The target is an acylphosphatase from Cyanobacteriota, a small enzyme that hydrolyzes acyl phosphates. Its binding site spans helix, strand and loop residues, and the binder is a helical minibinder of 87 residues.

Target sequence: MEQIRAVIHGTVQGVGFRYHTCQTAQQLKVKGFVRNQPDATVEIVAMGTSDQLKALLHWAHQGPVGARVIGVETEPYVGSAHFDGFTIER

Starting binder sequence: SLASMTIEEILEEWAPLGPDRLREALSELTNDDLDDVLAGFQFRLQTASPAEAAKLSSFKQVSPERLAAAAAERERREGRANGSANQ

Predicted structure:
């Protein structure tokens, strides 16, 4: 199992990004959370197999209809809590 | 409170609300929560498989009327920024 933190840049808030990230992560059986950040980005913290996380990030590079993703910054996440599912943080 | 509820729980909590009460509840959401609720209504109504579409008749909380109410609230927030209503 791996853990990553990804920050999604672009027109990514106000377009349903958090809801659709959550749906996609749950279908992939990825755990963690997604939240909007004050700088207008979306943060994803995700735990899963390498293949599961790659699939989630592939989706995130495109986003939902209405989003315009111009960049995805990814780094290892080393301060993990245990995640029981995938949630939207508010 | 709404802050600790999933979108699914919020939609279930709102199921017994009539149109006026729903409009008031929508008007009290933050912009972020309204975005999540709107995406939830849209997703469930627009992308359901045939099996999921059959189940939507049992989830009255996601009707086209409720989607329209959420969309109207977003439009009201955007409309105030773009012009004045003279009525």
């Amino acid at each position: 199992m791996e853990q990553i933190r990804a920050v999604i840049h672009g027109t990514v808030q106000g377009v349903g990004f958090r809801y659709h990230t959550c749906q996609t992560a749950q279908q992939l059986k990825v755990k963690g959370f997604v939240r909007n950040q004050p700088d207008a980005t979306v943060e994803i913290v995700a735990m899963g197999t390498s293949d599961q996380l790659k699939a989630l990030l592939h989706w995130a590079h495109q986003g939902p209809v209405g989003a315009r993703v111009i960049g995805v910054e990814t780094e290892p996440y080393v301060g993990s809590a245990h995640f029981d599912g995938f949630t939207i943080e508010r | 409170s709404l802050a600790s509820m999933t979108i699914e729980e919020i939609l279930e909590e709102w199921a017994p609300l009539g149109p006026d009460r729903l409009r008031e509840a929508l008007s009290e959401l933050t912009n972020d929560d309204l975005d999540d609720v709107l995406a939830g209504f849209q997703f469930r109504l627009q992308t359901a498989s045939p099996a999921e579409a059959a189940k939507l008749s049992s989830f009255k909380q996601v009707s086209p009327e409720r989607l329209a109410a959420a969309a109207a609230e977003r439009e009201r927030r955007e409309g105030r920024a773009n012009g004045s209503a003279n009525q």

On the target, the site comprises F17, R18, Y19, H20 and Q23 in helical structure, N36 and I88 in strands, and Q13, G14, G16 and R90 in loops. All structures and binding effects described here are computed, not measured. Each mutant is compared with the parent sequence, meaning the best design up to that point.

## Mutant 1: I10M

Problem: What does I10M, in helix 1 of the starting binder, do to predicted affinity?

Solution: Predicted affinity decreases. Binder I10 only grazes target R90, and with the more flexible methionine the binder has no reliable modelled position. So slight an original contact does not explain the loss. The starting design remains the parent sequence.

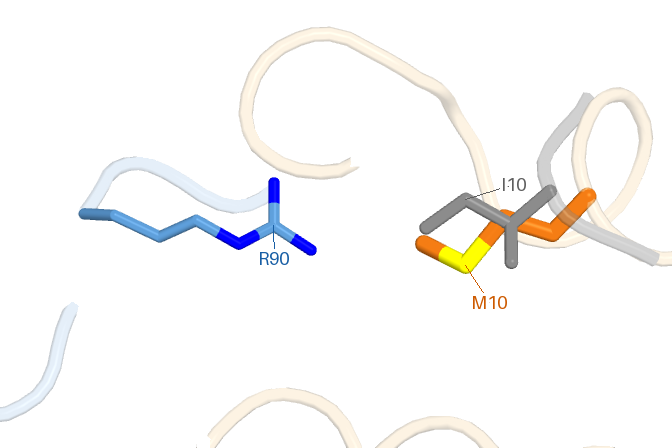
I10M beside target R90, with the old side chain in gray, the new one in orange and the target in blue. The close-ups each come from a single predicted structure, whose polar contacts are dashed; the description keeps to bonds found in a majority of the models.

## Mutant 2: D35G and A68R

Problem: How does the binder fare with D35G in helix 3 and A68R in helix 5?

Solution: Predicted affinity increases greatly, and both replacements are carried forward. Binder D35 rests against target G14 and hydrogen-bonds to the backbone of V15 and G16, whereas glycine just brushes G14 and G16. Elsewhere, binder I7 gains packing against target I88 and R90, and binder D33 gains a salt bridge to R18. Removing the side chain may let the binder settle more closely. Position 68 has no steady target contact before or after, but neither replacement is tested alone.

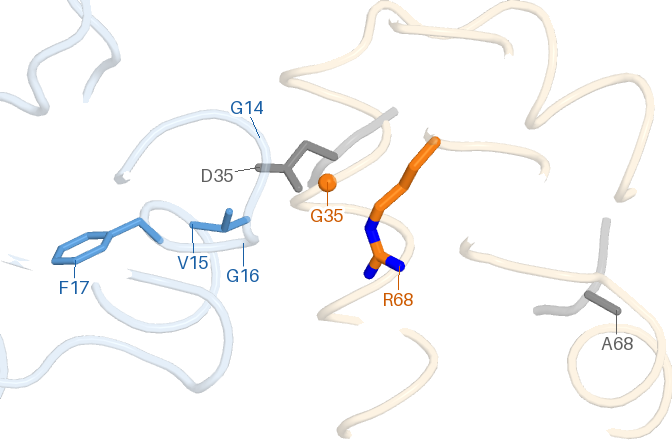
D35G and A68R, with target G14, V15, G16 and F17.

## Mutant 3: L2V and D33N

Problem: What follows from L2V in the binder's opening loop together with D33N in helix 3?

Solution: The pair is computed to be highly unfavorable. In the parent sequence, the L2 backbone hydrogen-bonds to target R90, and D33 forms salt bridges with target R18 and R90. The mutant cannot be placed with confidence. Asparagine resembles aspartate in shape but is neutral, so lost charge is a plausible cause, although L2V may contribute.

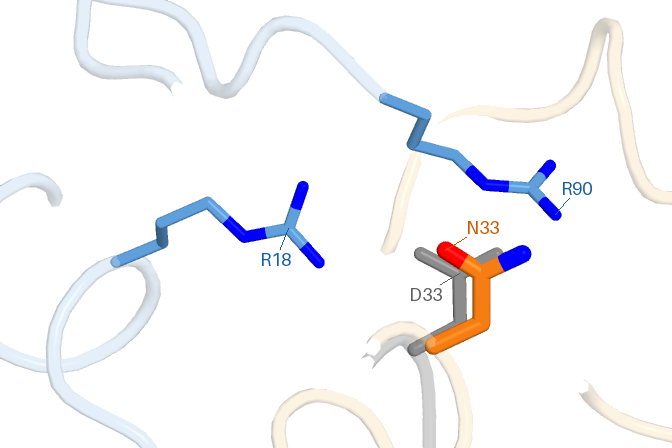
D33N laid onto the parent pose, with target R18 and R90.

## Mutant 4: D36E

Problem: What is the effect of lengthening an acidic side chain in helix 3 with D36E?

Solution: Predicted affinity decreases sharply. Binder D36 lies against target R18 and Y19, forming a salt bridge with the first and a hydrogen bond to the backbone of the second. Glutamate gives no dependable complex. Since the charge is unchanged, its extra methylene probably puts the carboxylate out of position for these interactions.

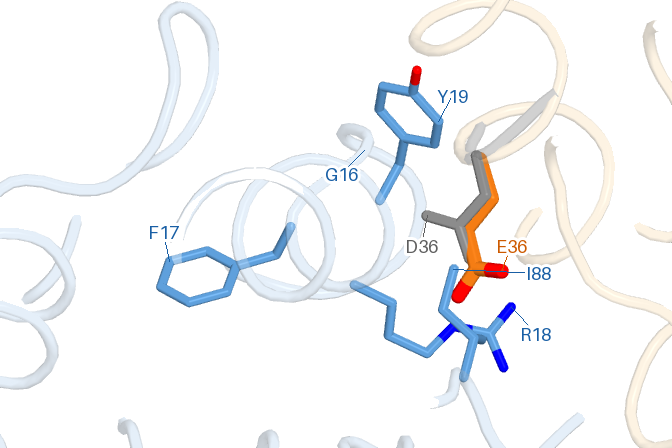
D36E superimposed on the parent pose, near target G16, F17, R18, Y19 and I88.

## Mutant 5: G35Q

Problem: How does helix 3 respond to G35Q?

Solution: A large decrease in affinity is predicted. Binder G35 lightly touches target G14 and G16, and with glutamine the binding arrangement becomes uncertain. Together with the earlier aspartate, this suggests that the target loop leaves little room for a side chain here.

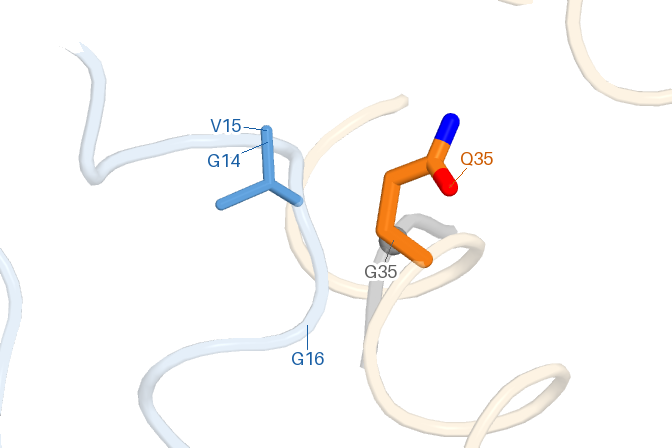
G35Q next to target G14, V15 and G16.

## Mutant 6: M5A and D33E

Problem: What happens when M5A in the opening loop accompanies D33E in helix 3?

Solution: Predicted affinity decreases greatly. Binder M5 hydrogen-bonds to target R90 through its backbone, while binder D33 pairs with both R18 and R90. No trustworthy pose emerges for the mutant. Glutamate may be too long to bridge the arginines, but the loss of the methionine side chain could also matter.

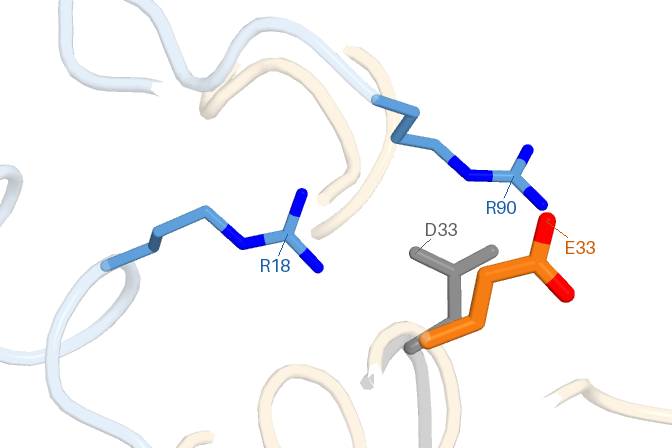
D33E overlaid on the parent pose, with target R18 and R90.

## Mutant 7: G35L and G40W

Problem: What comes of replacing two helix 3 glycines, through G35L and G40W?

Solution: This mutant is computed to be strongly unfavorable. Binder G35 skims target G14 and G16, and binder G40 skims Y19. With both enlarged, the binder's placement is unresolved. Bulky groups may hold the helix away from the target, in keeping with G35Q, though their separate effects are unknown.

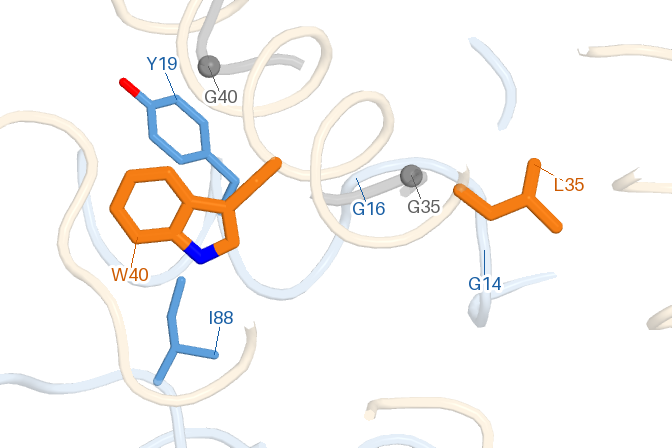
G35L and G40W laid onto the parent pose, with target G14, G16, Y19 and I88.

## Mutant 8: A3E and D33G

Problem: How do A3E in the opening loop and D33G in helix 3 affect the design?

Solution: Predicted affinity decreases steeply. Binder A3 has only a glancing contact with target R90, whereas D33 supplies salt bridges to R18 and R90 that glycine cannot make. The mutant has no reliable pose, so the new acid at position 3 does not appear to substitute for the one removed.

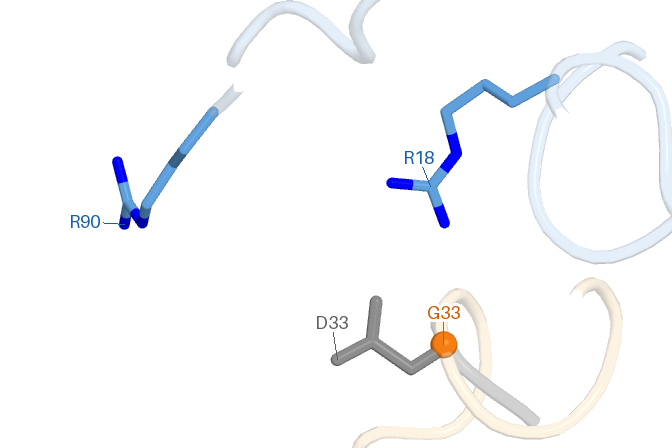
D33G with target R18 and R90.

## Mutant 9: I10M and E24R

Problem: What does I10M in helix 1 do when combined with E24R in helix 2?

Solution: Predicted affinity increases, and both replacements join the parent sequence. Where binder I10 hardly reaches target R90, methionine packs against it, perhaps helped by its longer, unbranched chain. Binder position 24 makes no lasting target contact with either residue. I10M alone is computed to be unfavorable in the starting design, so the gain may depend on E24R, on the inherited G35 and R68, or on their combination.

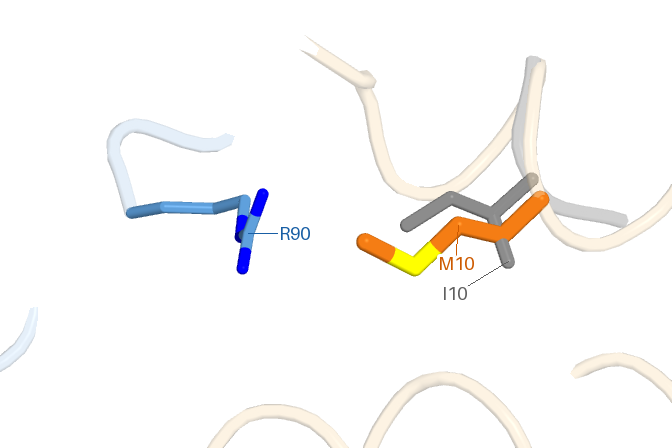
I10M alongside target R90.

## Mutant 10: G40P and F43N

Problem: What is predicted for G40P and F43N, both in helix 3?

Solution: Together they are computed to be very unfavorable. Binder G40 sits at the edge of target Y19 and binder F43 packs against that tyrosine, but the mutant finds no convincing position. Proline tends to disrupt helices, and asparagine lacks the broad nonpolar face of phenylalanine. Either could account for the result.

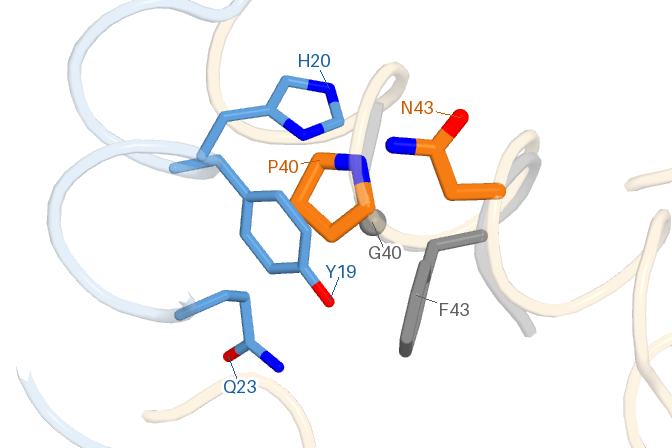
F43N and G40P superimposed on the parent pose, with target Y19, H20 and Q23.

## Mutant 11: I7D and F43E

Problem: How does the binder fare with two added acids, I7D in helix 1 and F43E in helix 3?

Solution: There is a large decrease in predicted affinity. Binder I7 lies against target I88 and R90, and binder F43 against Y19. The mutant's contacts cannot be assigned reliably. Despite the site's arginines, these positions probably need nonpolar packing, since burying a carboxylate strips it of water at a high cost. Neither replacement is isolated.

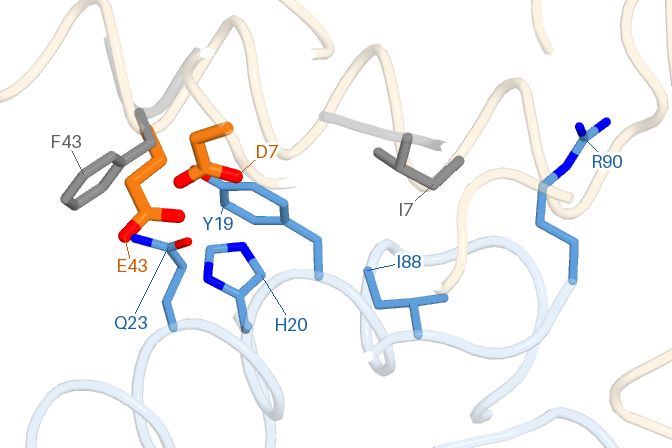
I7D and F43E laid onto the parent pose, with target Y19, H20, Q23, I88 and R90.

## Mutant 12: A3W

Problem: What does an aromatic replacement, A3W, do in the opening loop?

Solution: Predicted affinity decreases greatly. Binder A3 makes scant contact with target R90, but its neighbors L2 and M5 hydrogen-bond to that arginine through their backbones. Tryptophan leaves the complex poorly defined, possibly because its large ring crowds R90 or distorts the loop.

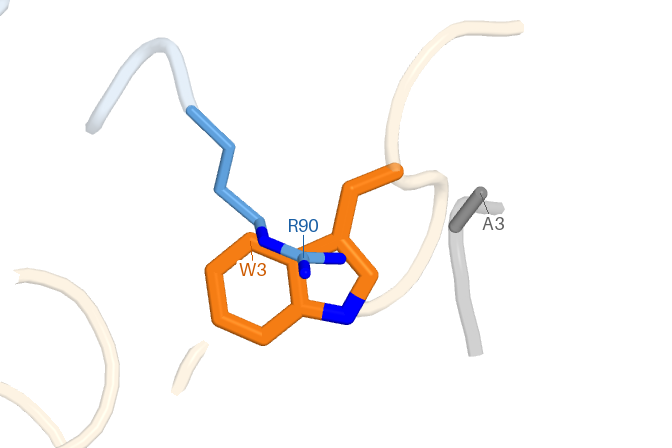
A3W overlaid on the parent pose, beside target R90.

## Mutant 13: L11F and F43V

Problem: What results from L11F in helix 1 combined with F43V in helix 3?

Solution: The combination is computed to be highly unfavorable. Binder L11 and F43 both pack against target Y19. In the mutant, V43 keeps that contact while F11 only grazes the tyrosine. Both positions remain hydrophobic, which suggests that shape matters around Y19, although the loss cannot be assigned to one replacement.

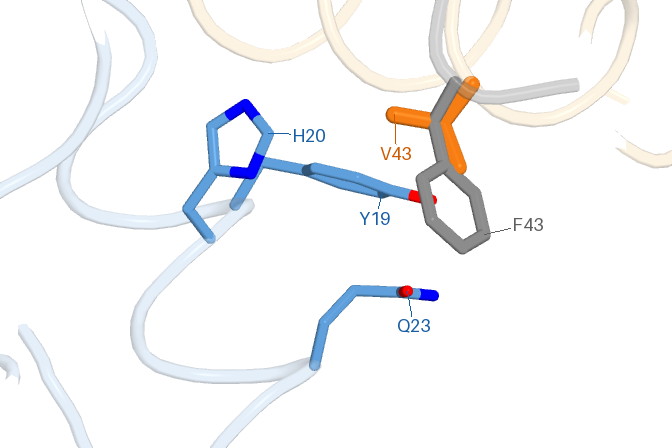
F43V with target Y19, H20 and Q23.

## Mutant 14: A3K and L11Y

Problem: How do A3K in the opening loop and L11Y in helix 1 change the prediction?

Solution: Predicted affinity decreases sharply. Binder A3 is just within reach of target R90, and binder L11 rests on Y19. The mutant has no well-supported pose. Lysine may repel the arginine, or tyrosine may fit poorly where leucine sits, as phenylalanine seems to.

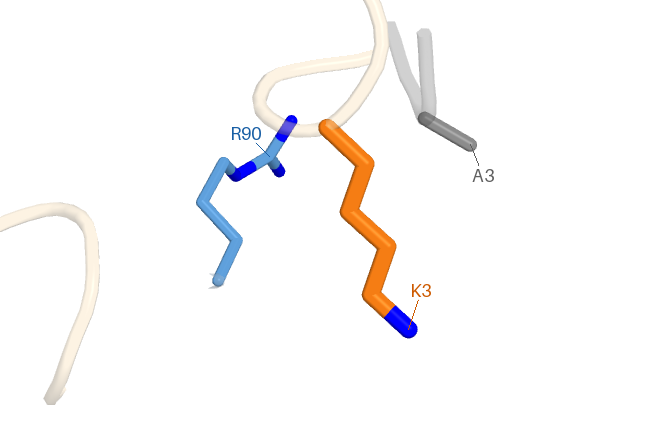
A3K laid onto the parent pose, near target R90.

## Mutant 15: N31T and D33Y

Problem: What is the effect of N31T and D33Y, near the start of helix 3?

Solution: A steep decrease in affinity is predicted. Binder N31 brushes target G14, while binder D33 forms salt bridges with R18 and R90 and also packs against R90. No secure placement is found for the mutant. Loss of the carboxylate seems the likelier cause, though this pair cannot establish that.

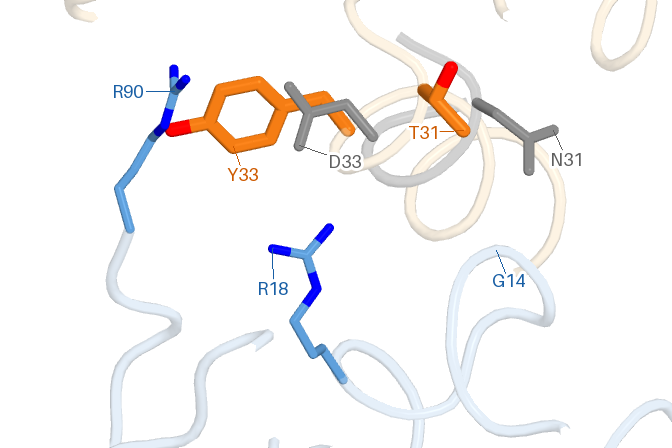
D33Y and N31T with target G14, R18 and R90.

## Mutant 16: D33Y

Problem: What does D33Y do on its own?

Solution: It is computed to be strongly unfavorable. Tyrosine cannot form the salt bridges to target R18 and R90, and the pose is again uncertain, so N31T is not needed for the loss. With the asparagine, glutamate and glycine mutants, which each carry a second replacement, this suggests a need for both negative charge and short reach.

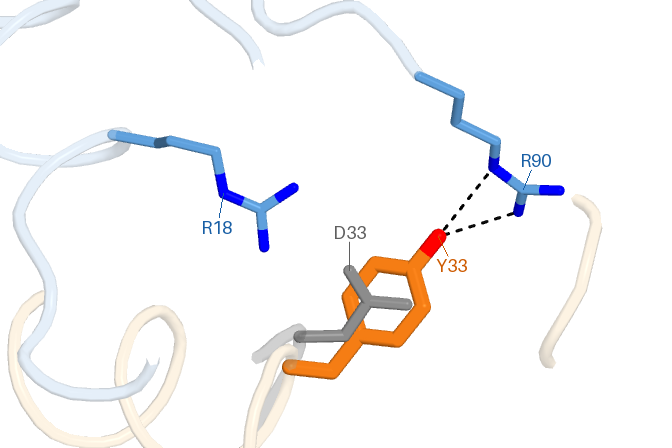
D33Y beside target R18 and R90.

## Mutant 17: N31V

Problem: How does the binder respond to N31V in helix 3?

Solution: Predicted affinity increases, and V31 enters the parent sequence. Asparagine and valine both make only faint contact with target G14, so the contacts do not explain the gain. A small nonpolar group may be easier to shield from water beside this loop.

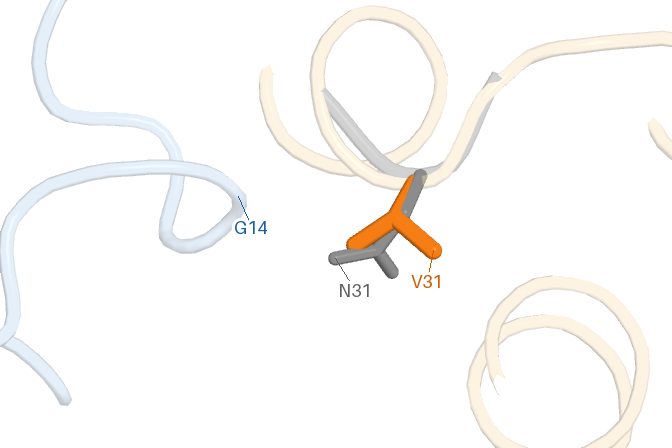
N31V next to target G14.

## Mutant 18: V31A and D32Y

Problem: What follows from the adjacent helix 3 replacements V31A and D32Y?

Solution: Predicted affinity decreases greatly, and the parent sequence stays. Binder A31 grazes target G14 much as valine does. Binder D32 hydrogen-bonds to target N36 and the G14 backbone, whereas tyrosine loses both bonds and leans on Q13, keeping only the bond from its own backbone to R18. The pose shifts, suggesting that aspartate helps align the helix, although V31A may share responsibility.

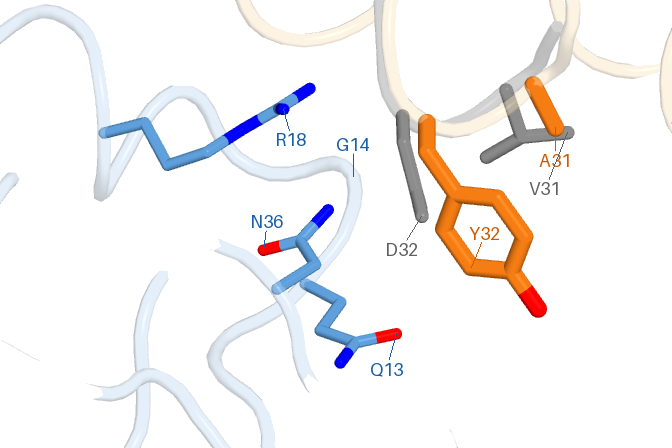
D32Y and V31A with target Q13, G14, R18 and N36.

## What the predictions favor

The best design of the series is mutant 17, which carries I10M, E24R, N31V, D35G and A68R. Its predicted affinity is far higher than that of the starting design, and its interface is modelled with confidence.

Final binder sequence: SLASMTIEEMLEEWAPLGPDRLRRALSELTVDDLGDVLAGFQFRLQTASPAEAAKLSSFKQVSPERLRAAAAERERREGRANGSANQ

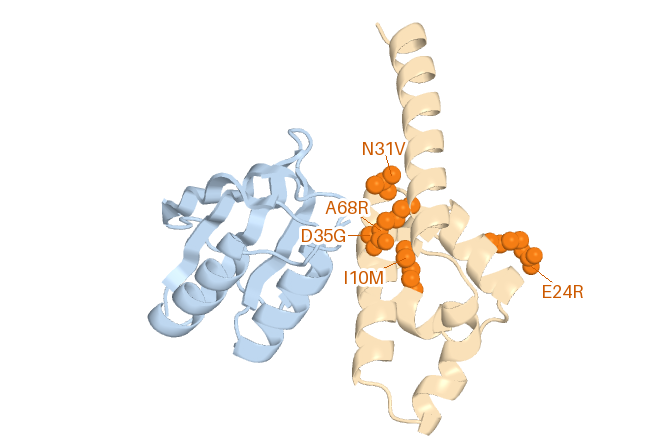
The whole final complex, with the target in pale blue, the binder in pale orange and side chains that differ from the start as orange spheres.

The predictions favor an interface carried by three aspartates on binder helix 3. D32 hydrogen-bonds to target G14 and N36, D33 bridges target R18 and R90, and D36 engages target R18 and Y19. Length appears to count as well as charge, most clearly at position 36.

Around them, the favored binder has fitted nonpolar side chains: L11, A39 and F43 by target Y19, I7 against target I88 and R90, and M10 against R90 in this sequence background. The backbone of binder L2 and M5 also holds R90. Glycine is preferred at binder positions 35 and 40, alanine at 3 and valine at 31, though several of these packing and size preferences rest on paired replacements.

The predictions argue against replacing the three aspartates, adding bulk at binder positions 3, 35 or 40, and putting polar or differently shaped side chains into the packing around target Y19 and I88.